Researcher: A tryptophan on a helix of human lysosomal thioesterase PPT2 sits in the middle of the site this antibody Fv is modelled against.

The target sequence is SYKPVIVVHGLFDSSYSFRHLLEYINETHPGTVVTVLDLFDGRESLRPLWEQVQGFREAVVPIMAKAPQGVHLICYSQGGLVCRALLSVMDDHNVDSFISLSSPQMGQYGDTDYLKWLFPTSMRSNLYRICYSPWGQEFSICNYWHDPHHDDLYLNASSFLALINGERDHPNATVWRKNFLRVGHLVLIGGPDDGVITPWQSSFFGFYDANETVLEMEEQLVYLRDSFGLKTLLARGAIVRCPMAGISHTAWHSNRTLYETCIEPWLS

The starting design is VH: QVQLVQSGAEVKKPGSSVKVSCKASGGTFSRYAISWVRQAPGQGLEYLGWIIPMFGNARYNEKFKGRVTITADKSTSTAYMELSSLRSEDTAVYYCARGPGLTDDWEGYFDYWGQGTMVTVSS VL: DVVMTQSPLSLPVTLGQPASISCRSSQSLVNYDANTFLYWFQQRPGQSPRRLIYKVSNLDSGVPDRFSGSGSGTDFTLKISRVEAEDVGVYYCMQASHQPYTFGQGTKLEIK

Computed backbone of the complex, before any changes:
Amino acid sequence: SYKPVIVVHGLFDSSYSFRHLLEYINETHPGTVVTVLDLFDGRESLRPLWEQVQGFREAVVPIMAKAPQGVHLICYSQGGLVCRALLSVMDDHNVDSFISLSSPQMGQYGDTDYLKWLFPTSMRSNLYRICYSPWGQEFSICNYWHDPHHDDLYLNASSFLALINGERDHPNATVWRKNFLRVGHLVLIGGPDDGVITPWQSSFFGFYDANETVLEMEEQLVYLRDSFGLKTLLARGAIVRCPMAGISHTAWHSNRTLYETCIEPWLS
Amino acid sequence: QVQLVQSGAEVKKPGSSVKVSCKASGGTFSRYAISWVRQAPGQGLEYLGWIIPMFGNARYNEKFKGRVTITADKSTSTAYMELSSLRSEDTAVYYCARGPGLTDDWEGYFDYWGQGTMVTVSS
Amino acid sequence: DVVMTQSPLSLPVTLGQPASISCRSSQSLVNYDANTFLYWFQQRPGQSPRRLIYKVSNLDSGVPDRFSGSGSGTDFTLKISRVEAEDVGVYYCMQASHQPYTFGQGTKLEIK
Repeated sequence: SYKPVIVVHGLFDSSYSFRHLLEYINETHPGTVVTVLDLFDGRESLRPLWEQVQGFREAVVPIMAKAPQGVHLICYSQGGLVCRALLSVMDDHNVDSFISLSSPQMGQYGDTDYLKWLFPTSMRSNLYRICYSPWGQEFSICNYWHDPHHDDLYLNASSFLALINGERDHPNATVWRKNFLRVGHLVLIGGPDDGVITPWQSSFFGFYDANETVLEMEEQLVYLRDSFGLKTLLARGAIVRCPMAGISHTAWHSNRTLYETCIEPWLS
Repeated sequence: QVQLVQSGAEVKKPGSSVKVSCKASGGTFSRYAISWVRQAPGQGLEYLGWIIPMFGNARYNEKFKGRVTITADKSTSTAYMELSSLRSEDTAVYYCARGPGLTDDWEGYFDYWGQGTMVTVSS
Repeated sequence: DVVMTQSPLSLPVTLGQPASISCRSSQSLVNYDANTFLYWFQQRPGQSPRRLIYKVSNLDSGVPDRFSGSGSGTDFTLKISRVEAEDVGVYYCMQASHQPYTFGQGTKLEIK
């Protein structure tokens, strides 16, 4: 039989968004137990990411306990950051495939409708003033906001992303790296027509330098220093990159070709 | 101008709960944190938590988590604080205060205060 | 929790004379963007608190210019250059750099 699948949704999202993904899994992997976690729905997804990690941790423990052979994670958008932190803080996780579905793994630096809705007087060029304050870090978007023109503020003020990336010292960093490395495969999915994740290469651990030139994963300091295990995973052949053009941000979990190409092969 | 008007004084028995209201006028309600602060007789100020009505979820001082519930009703521009399992040491004046906004006032902390609501817990 | 310690706790002052209130935090209040989230409030007898100063030294609108704030890191001061009868009350410092937000014990200013 197939390993159970746990699905973690993104910002302003809910379990209903994954109905097509559930259908695809049932067709290709009949009998697979799929759980779409119904936590931090809608506007609750703006709660601090560490709070979300704690809540999702509590929800996944009984599921993993019932499946000693392992589980798979499919984690969409902001949910991919929640999942990566889960894999770091859980010394007893049994995740085989961690499937990151268009997630801002190296951060976000884009003007979006969500940004305008939340911070109507701000643009990407000045949002660092709010996000790198104690007030701003109370909101999930700010927990992974990554202004390449204020990298010193990011490195020191981020309460979440700079920590789980090992960009700022933390007493648990060594343990978090060890835990994350227990994953069987890291499957990175995203593409240039996403329209929300900025730069879209953040889904592949790429990001802007100070000139807004994208540096790919292998050019990032966190990779080169192997801060949380990316270099080790790549050397093992455990990182799968599955870019796909023509898919908008809200369509990643409802595109059959994307599922068959990038997700299905990893749901053993 | 922003005004915060609170509900009237309450006398409660230990073990019961109290719900204090805070009605805002003269400004944008949904995009500002509404915070709750209490002051026991002859004592200083103690922060309880906040809500941004736009989100409808709240954040609490861990000291009170499990006993305090903060909510908001955007249609009436009213925030509420409910404290359960009351004890005599919960006797205090409870204030609502406006915190930071999701606007140019993002650095504002407690710039407007309600008049306070006396809650007395006695057997 | 960050402990905010005020000194003195009781401050009798002659009208027209200066007053100074100290506030010390158990941790630095400096944010990485150089902002320091330290605030001063006045509570007149029988009234709600009123914010006087935001972010160490910025005077709120409508607050007389005889009030001033200063300090950095962990040590902060509120000064009144010439105390007036209307200044009677309790003064609180508050930090918003760390959750939970915490207040000093208060300094009761009285006219001799």

What surrounds that tryptophan?

Modeller: Every structure and binding effect here comes from computation, not measurement. Numbering sequentially along each chain, the residue is target Trp135. Heavy-chain Ala33, Trp50, Ile52 and Pro100 gather around it, while the light chain's CDR-L1 covers neighbouring target Pro134. This design is our first baseline.

Researcher: How does heavy-chain A33K, in CDR-H1, change binding?

Modeller: It sharply erodes predicted binding. The small alanine rests against target Trp135, and the lysine mutant cannot be placed reliably. A long, charged side chain probably has no room beside that ring.

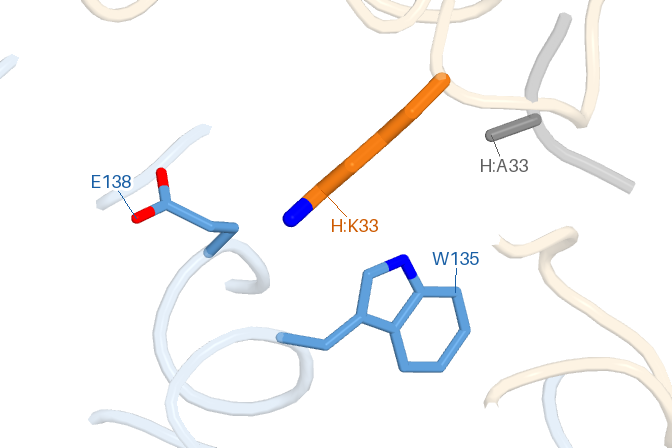
Heavy-chain A33K beside target Trp135 and Glu138, with the old side chain gray, the new one orange and target residues blue. In every panel, a dashed line is a polar contact in that particular model; a bond that most other predictions lack is treated as absent in the text.

Researcher: What's the effect of heavy-chain M54Y, in CDR-H2?

Modeller: Strongly negative, as modelled. The methionine lies against target Trp117, and its backbone hydrogen-bonds to target Arg43. No dependable arrangement emerges with tyrosine, perhaps because a rigid ring cannot fit where the flexible chain does.

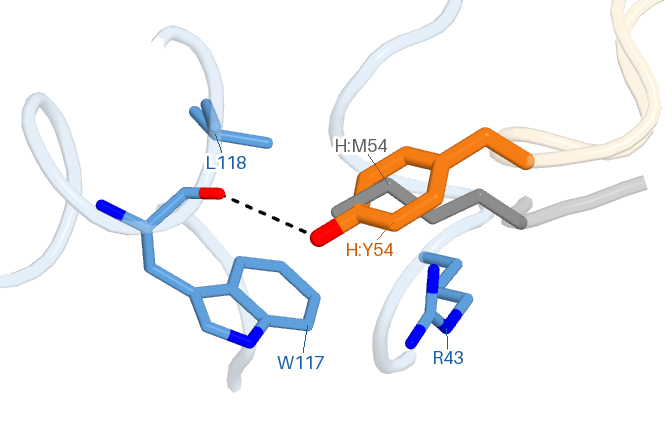
Heavy-chain M54Y with target Arg43, Trp117 and Leu118.

Researcher: Would the antibody bind better or worse after heavy-chain P100A, in CDR-H3?

Modeller: Far worse, by prediction. Proline touches target Trp135, and its ring may also hold the loop in shape. Alanine offers less surface and more freedom, though the mutant's placement is too uncertain to show which matters.

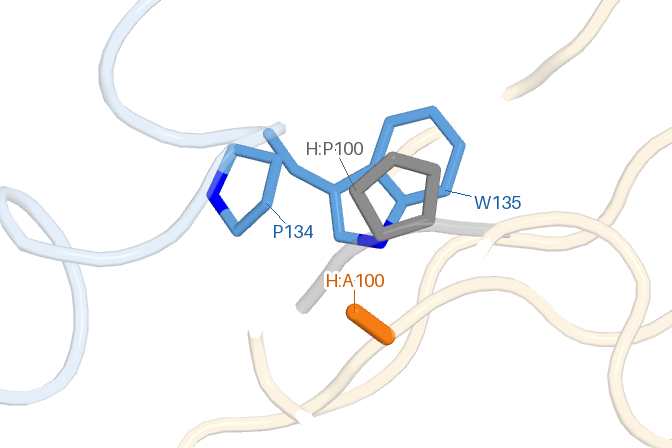
Heavy-chain P100A near target Pro134 and Trp135, with the old binder laid onto the new pose.

Researcher: What does heavy-chain W50M do to binding?

Modeller: It greatly weakens computed binding, so the start remains the baseline. This CDR-H2 tryptophan meets target Trp135 and Glu138. The mutant has no trustworthy structure, but methionine plausibly cannot replace that broad aromatic face.

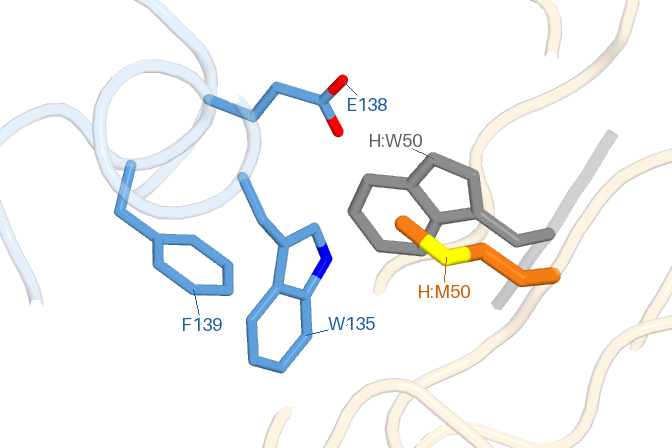
Heavy-chain W50M with target Trp135, Glu138 and Phe139.

Researcher: And the effect of light-chain N31Y, in CDR-L1?

Modeller: Positive in the prediction, and this mutant becomes the baseline. Asparagine hydrogen-bonds to the backbone of target Tyr132 and touches Pro134. Tyrosine gives up that bond and lies across target Ser133 and Pro134. Aromatic rings pair well with proline, which may explain the gain. Heavy-chain contacts adjust too: Trp50 takes over target Phe139 from Phe55, and Trp106 trades target Arg129 for Trp135.

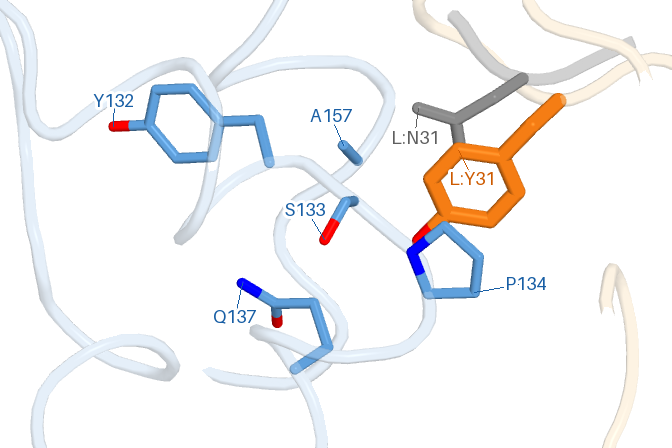
Light-chain N31Y with target Tyr132, Ser133, Pro134, Gln137 and Ala157.

Researcher: Is binding better or worse with light-chain Y32F, next door?

Modeller: Neither, it is expected to be similar, and the baseline stays. Both rings contact target Asn156 and Ala157, suggesting that the hydroxyl adds little.

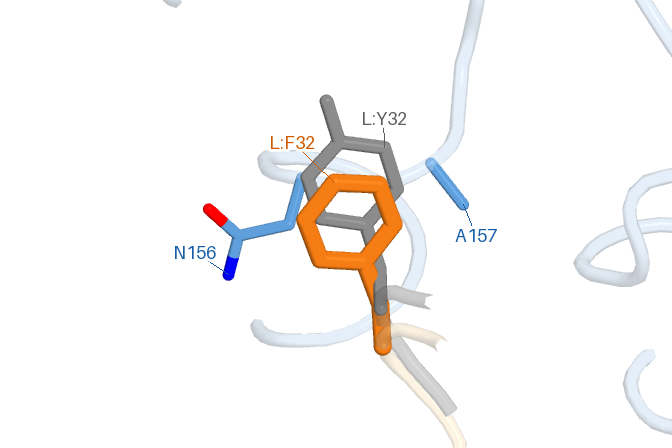
Light-chain Y32F beside target Asn156 and Ala157.

Researcher: How does light-chain F37W, also in CDR-L1, alter binding?

Modeller: It lowers predicted binding and is dropped. Phenylalanine sits against target Pro134, and tryptophan reaches Ser133 as well. Although CDR-H2 gains hydrogen bonds to target Arg47, heavy-chain Ala33 and Trp50 lose target Trp135. The larger ring may nudge the antibody off that central residue.

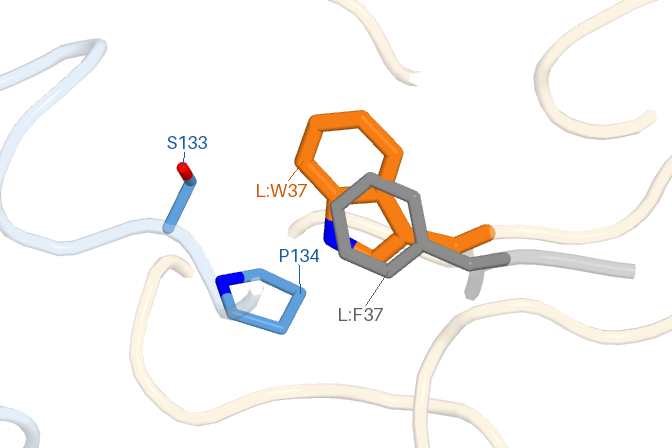
Light-chain F37W with target Ser133 and Pro134.

Researcher: What effect does light-chain S97L have, in CDR-L3?

Modeller: Neutral, as computed, so it isn't kept. Serine only grazes target Pro134, whereas leucine settles against it. Light-chain Tyr31 also picks up target Tyr132 and Ala157, but heavy-chain Trp50 loses target Phe139, and heavy-chain Ala58 loses its backbone hydrogen bond to target Arg47. The gains and losses may cancel.

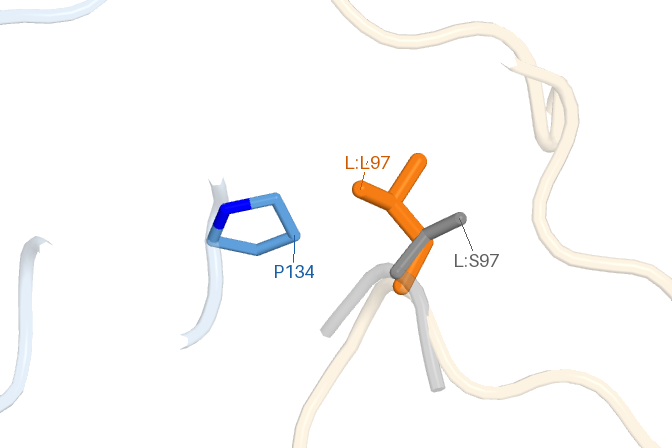
Light-chain S97L next to target Pro134.

Researcher: Would light-chain F37Y bind better or worse?

Modeller: Slightly better, by prediction, and it joins the baseline. Tyrosine keeps phenylalanine's contact with target Pro134, while the bond from heavy-chain Ala58 to target Arg47 disappears. The contacts don't explain this small gain.

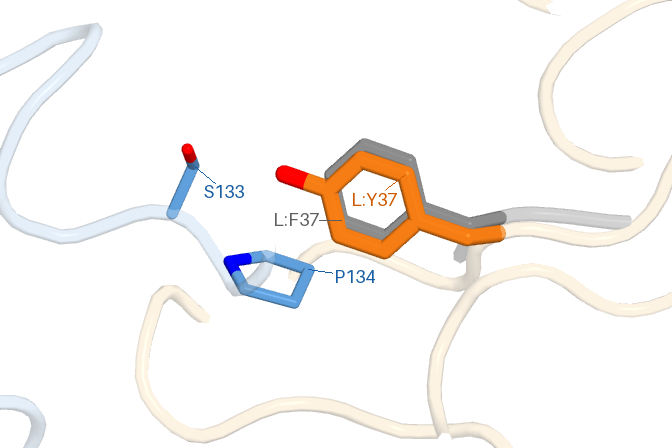
Light-chain F37Y with target Ser133 and Pro134.

Researcher: How does heavy-chain R31Y + light-chain S97T change things?

Modeller: The pair boosts modelled binding, and both replacements enter the baseline. In CDR-H1, arginine hydrogen-bonds to the backbones of target Trp117 and Leu118 and leans on Pro120. Tyrosine keeps the Trp117 bond and the Pro120 contact. Threonine, like serine, hardly reaches target Pro134, and heavy-chain Thr103 newly meets target Thr121. Another ring against a proline is a plausible benefit, but neither replacement is tested alone, so neither can take the credit.

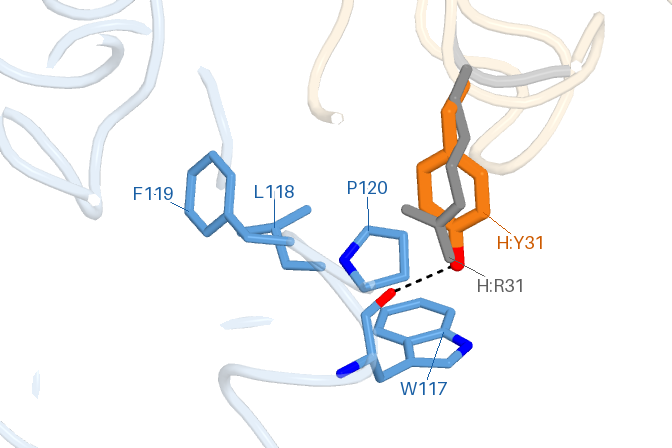
Heavy-chain R31Y with target Trp117, Leu118, Phe119 and Pro120.

Researcher: What's the effect of heavy-chain L102F + W106Y, both in CDR-H3?

Modeller: Negative in the prediction, so the baseline holds. Leucine contacts target Phe119 and Phe139, and phenylalanine adds Ile130 and Trp135. At position 106, tryptophan covers target Ile130, Ser133 and Trp135, whereas tyrosine meets Arg129 and Ile130 and hydrogen-bonds to the Asn126 backbone. Meanwhile heavy-chain Ala33 and Trp50 part from target Trp135, and heavy-chain Tyr31 loses its bond to target Trp117. Those losses may outweigh the additions, though the blame cannot be divided between the replacements.

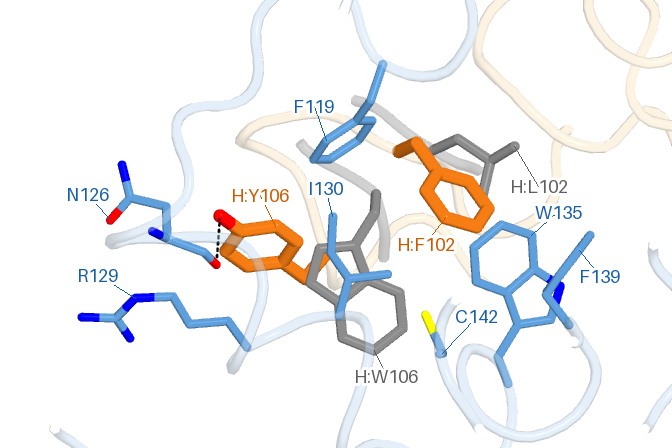
Heavy-chain L102F + W106Y among target Phe119, Asn126, Arg129, Ile130, Trp135 and Phe139.

Researcher: Better or worse after light-chain Y32M?

Modeller: Neither, computed binding is about level, and tyrosine stays. Methionine touches the same target residues, Asn156 and Ala157, so this position seems not to need a ring.

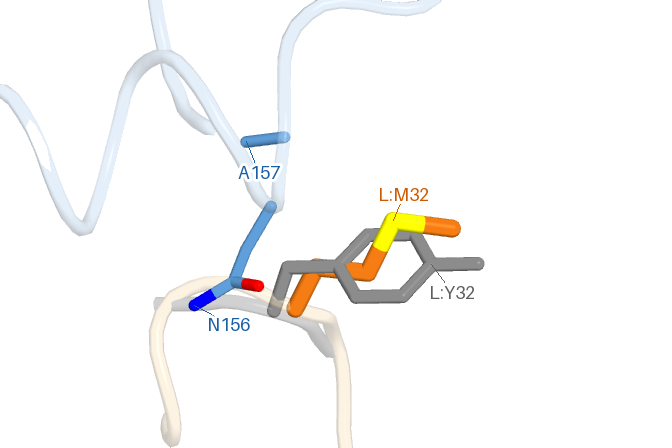
Light-chain Y32M beside target Asn156 and Ala157.

Researcher: What does heavy-chain P100S do to binding?

Modeller: It severely erodes predicted binding and is set aside. Serine still touches target Trp135 and even hydrogen-bonds to it. Yet heavy-chain Ala33 and Trp50 lose that tryptophan, and heavy-chain Tyr31 loses its bond to target Trp117. Taken with the alanine mutant, this suggests that proline's ring shapes the loop in a way a hydrogen bond cannot replace.

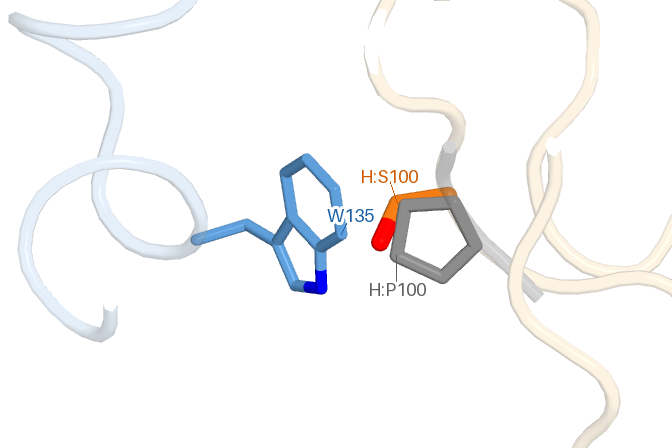
Heavy-chain P100S next to target Trp135.

Researcher: And the effect of heavy-chain L102Y?

Modeller: Strongly negative, as modelled, so leucine stays. Tyrosine abandons leucine's partners, target Phe119 and Phe139, for Ile130, Ser133 and Trp135, and hydrogen-bonds to Ser133 and the backbones of Arg129 and Ile130. The antibody shifts on the target: heavy-chain Ala33 leaves target Trp135, and heavy-chain Tyr31 loses target Pro120 and its bond to Trp117. A bulky ring with a polar tip probably fits poorly in leucine's hydrophobic niche.

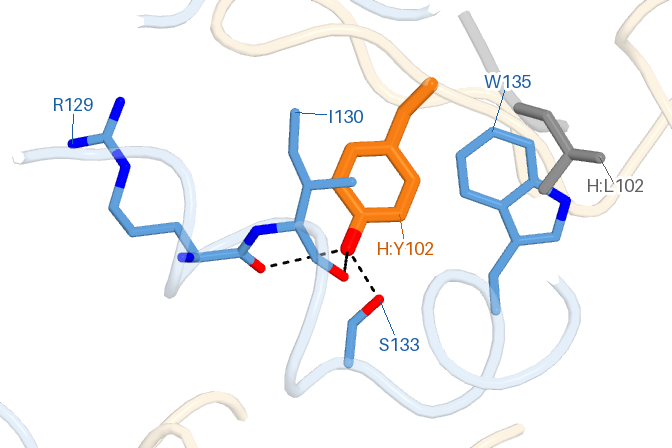
Heavy-chain L102Y with target Arg129, Ile130, Ser133 and Trp135, with the old binder laid onto the new pose.

Researcher: Which design ranks highest overall?

Modeller: The one combining heavy-chain R31Y with light-chain N31Y + F37Y + S97T. It is predicted to bind far better than the start, and its interface is modelled with confidence.

Its sequence is VH: QVQLVQSGAEVKKPGSSVKVSCKASGGTFSYYAISWVRQAPGQGLEYLGWIIPMFGNARYNEKFKGRVTITADKSTSTAYMELSSLRSEDTAVYYCARGPGLTDDWEGYFDYWGQGTMVTVSS VL: DVVMTQSPLSLPVTLGQPASISCRSSQSLVYYDANTYLYWFQQRPGQSPRRLIYKVSNLDSGVPDRFSGSGSGTDFTLKISRVEAEDVGVYYCMQATHQPYTFGQGTKLEIK

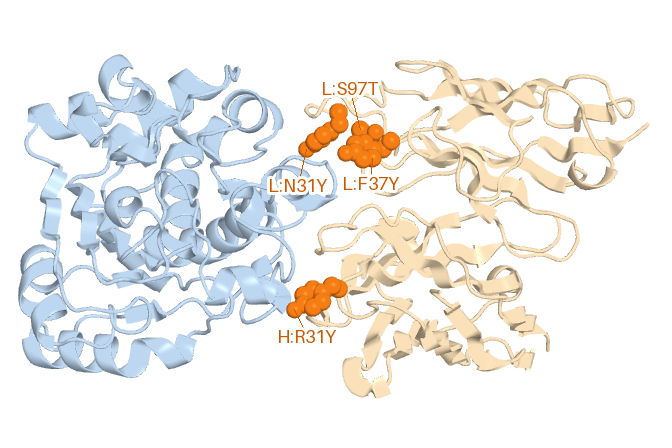
The whole final complex, with the target pale blue, the binder pale orange and side chains that differ from the start as orange spheres.

Researcher: What does this target want from a binder?

Modeller: The predictions favor a close fit around target Trp135, built from the heavy chain's small Ala33, broad aromatic Trp50 and rigid Pro100. They also prefer heavy-chain Leu102 against target Phe119 and Phe139, and methionine over tyrosine at heavy-chain 54. Heavy-chain Ile52, Gly101 and Trp106 complete the enclosure of Trp135, though none is varied alone.

Over target Pro134, they favor tyrosine at light-chain 31 and, slightly, at 37, where tryptophan does worse. Heavy-chain Tyr31 against target Pro120 is supported only together with light-chain Thr97. Light-chain 32 accepts tyrosine, phenylalanine or methionine.

They argue against lysine at heavy-chain 33, removing the rings at heavy-chain 50 or 100, and tyrosine at heavy-chain 102. Above all, they disfavor extra bulk or new hydrogen bonds that come at the cost of the fit around target Trp135.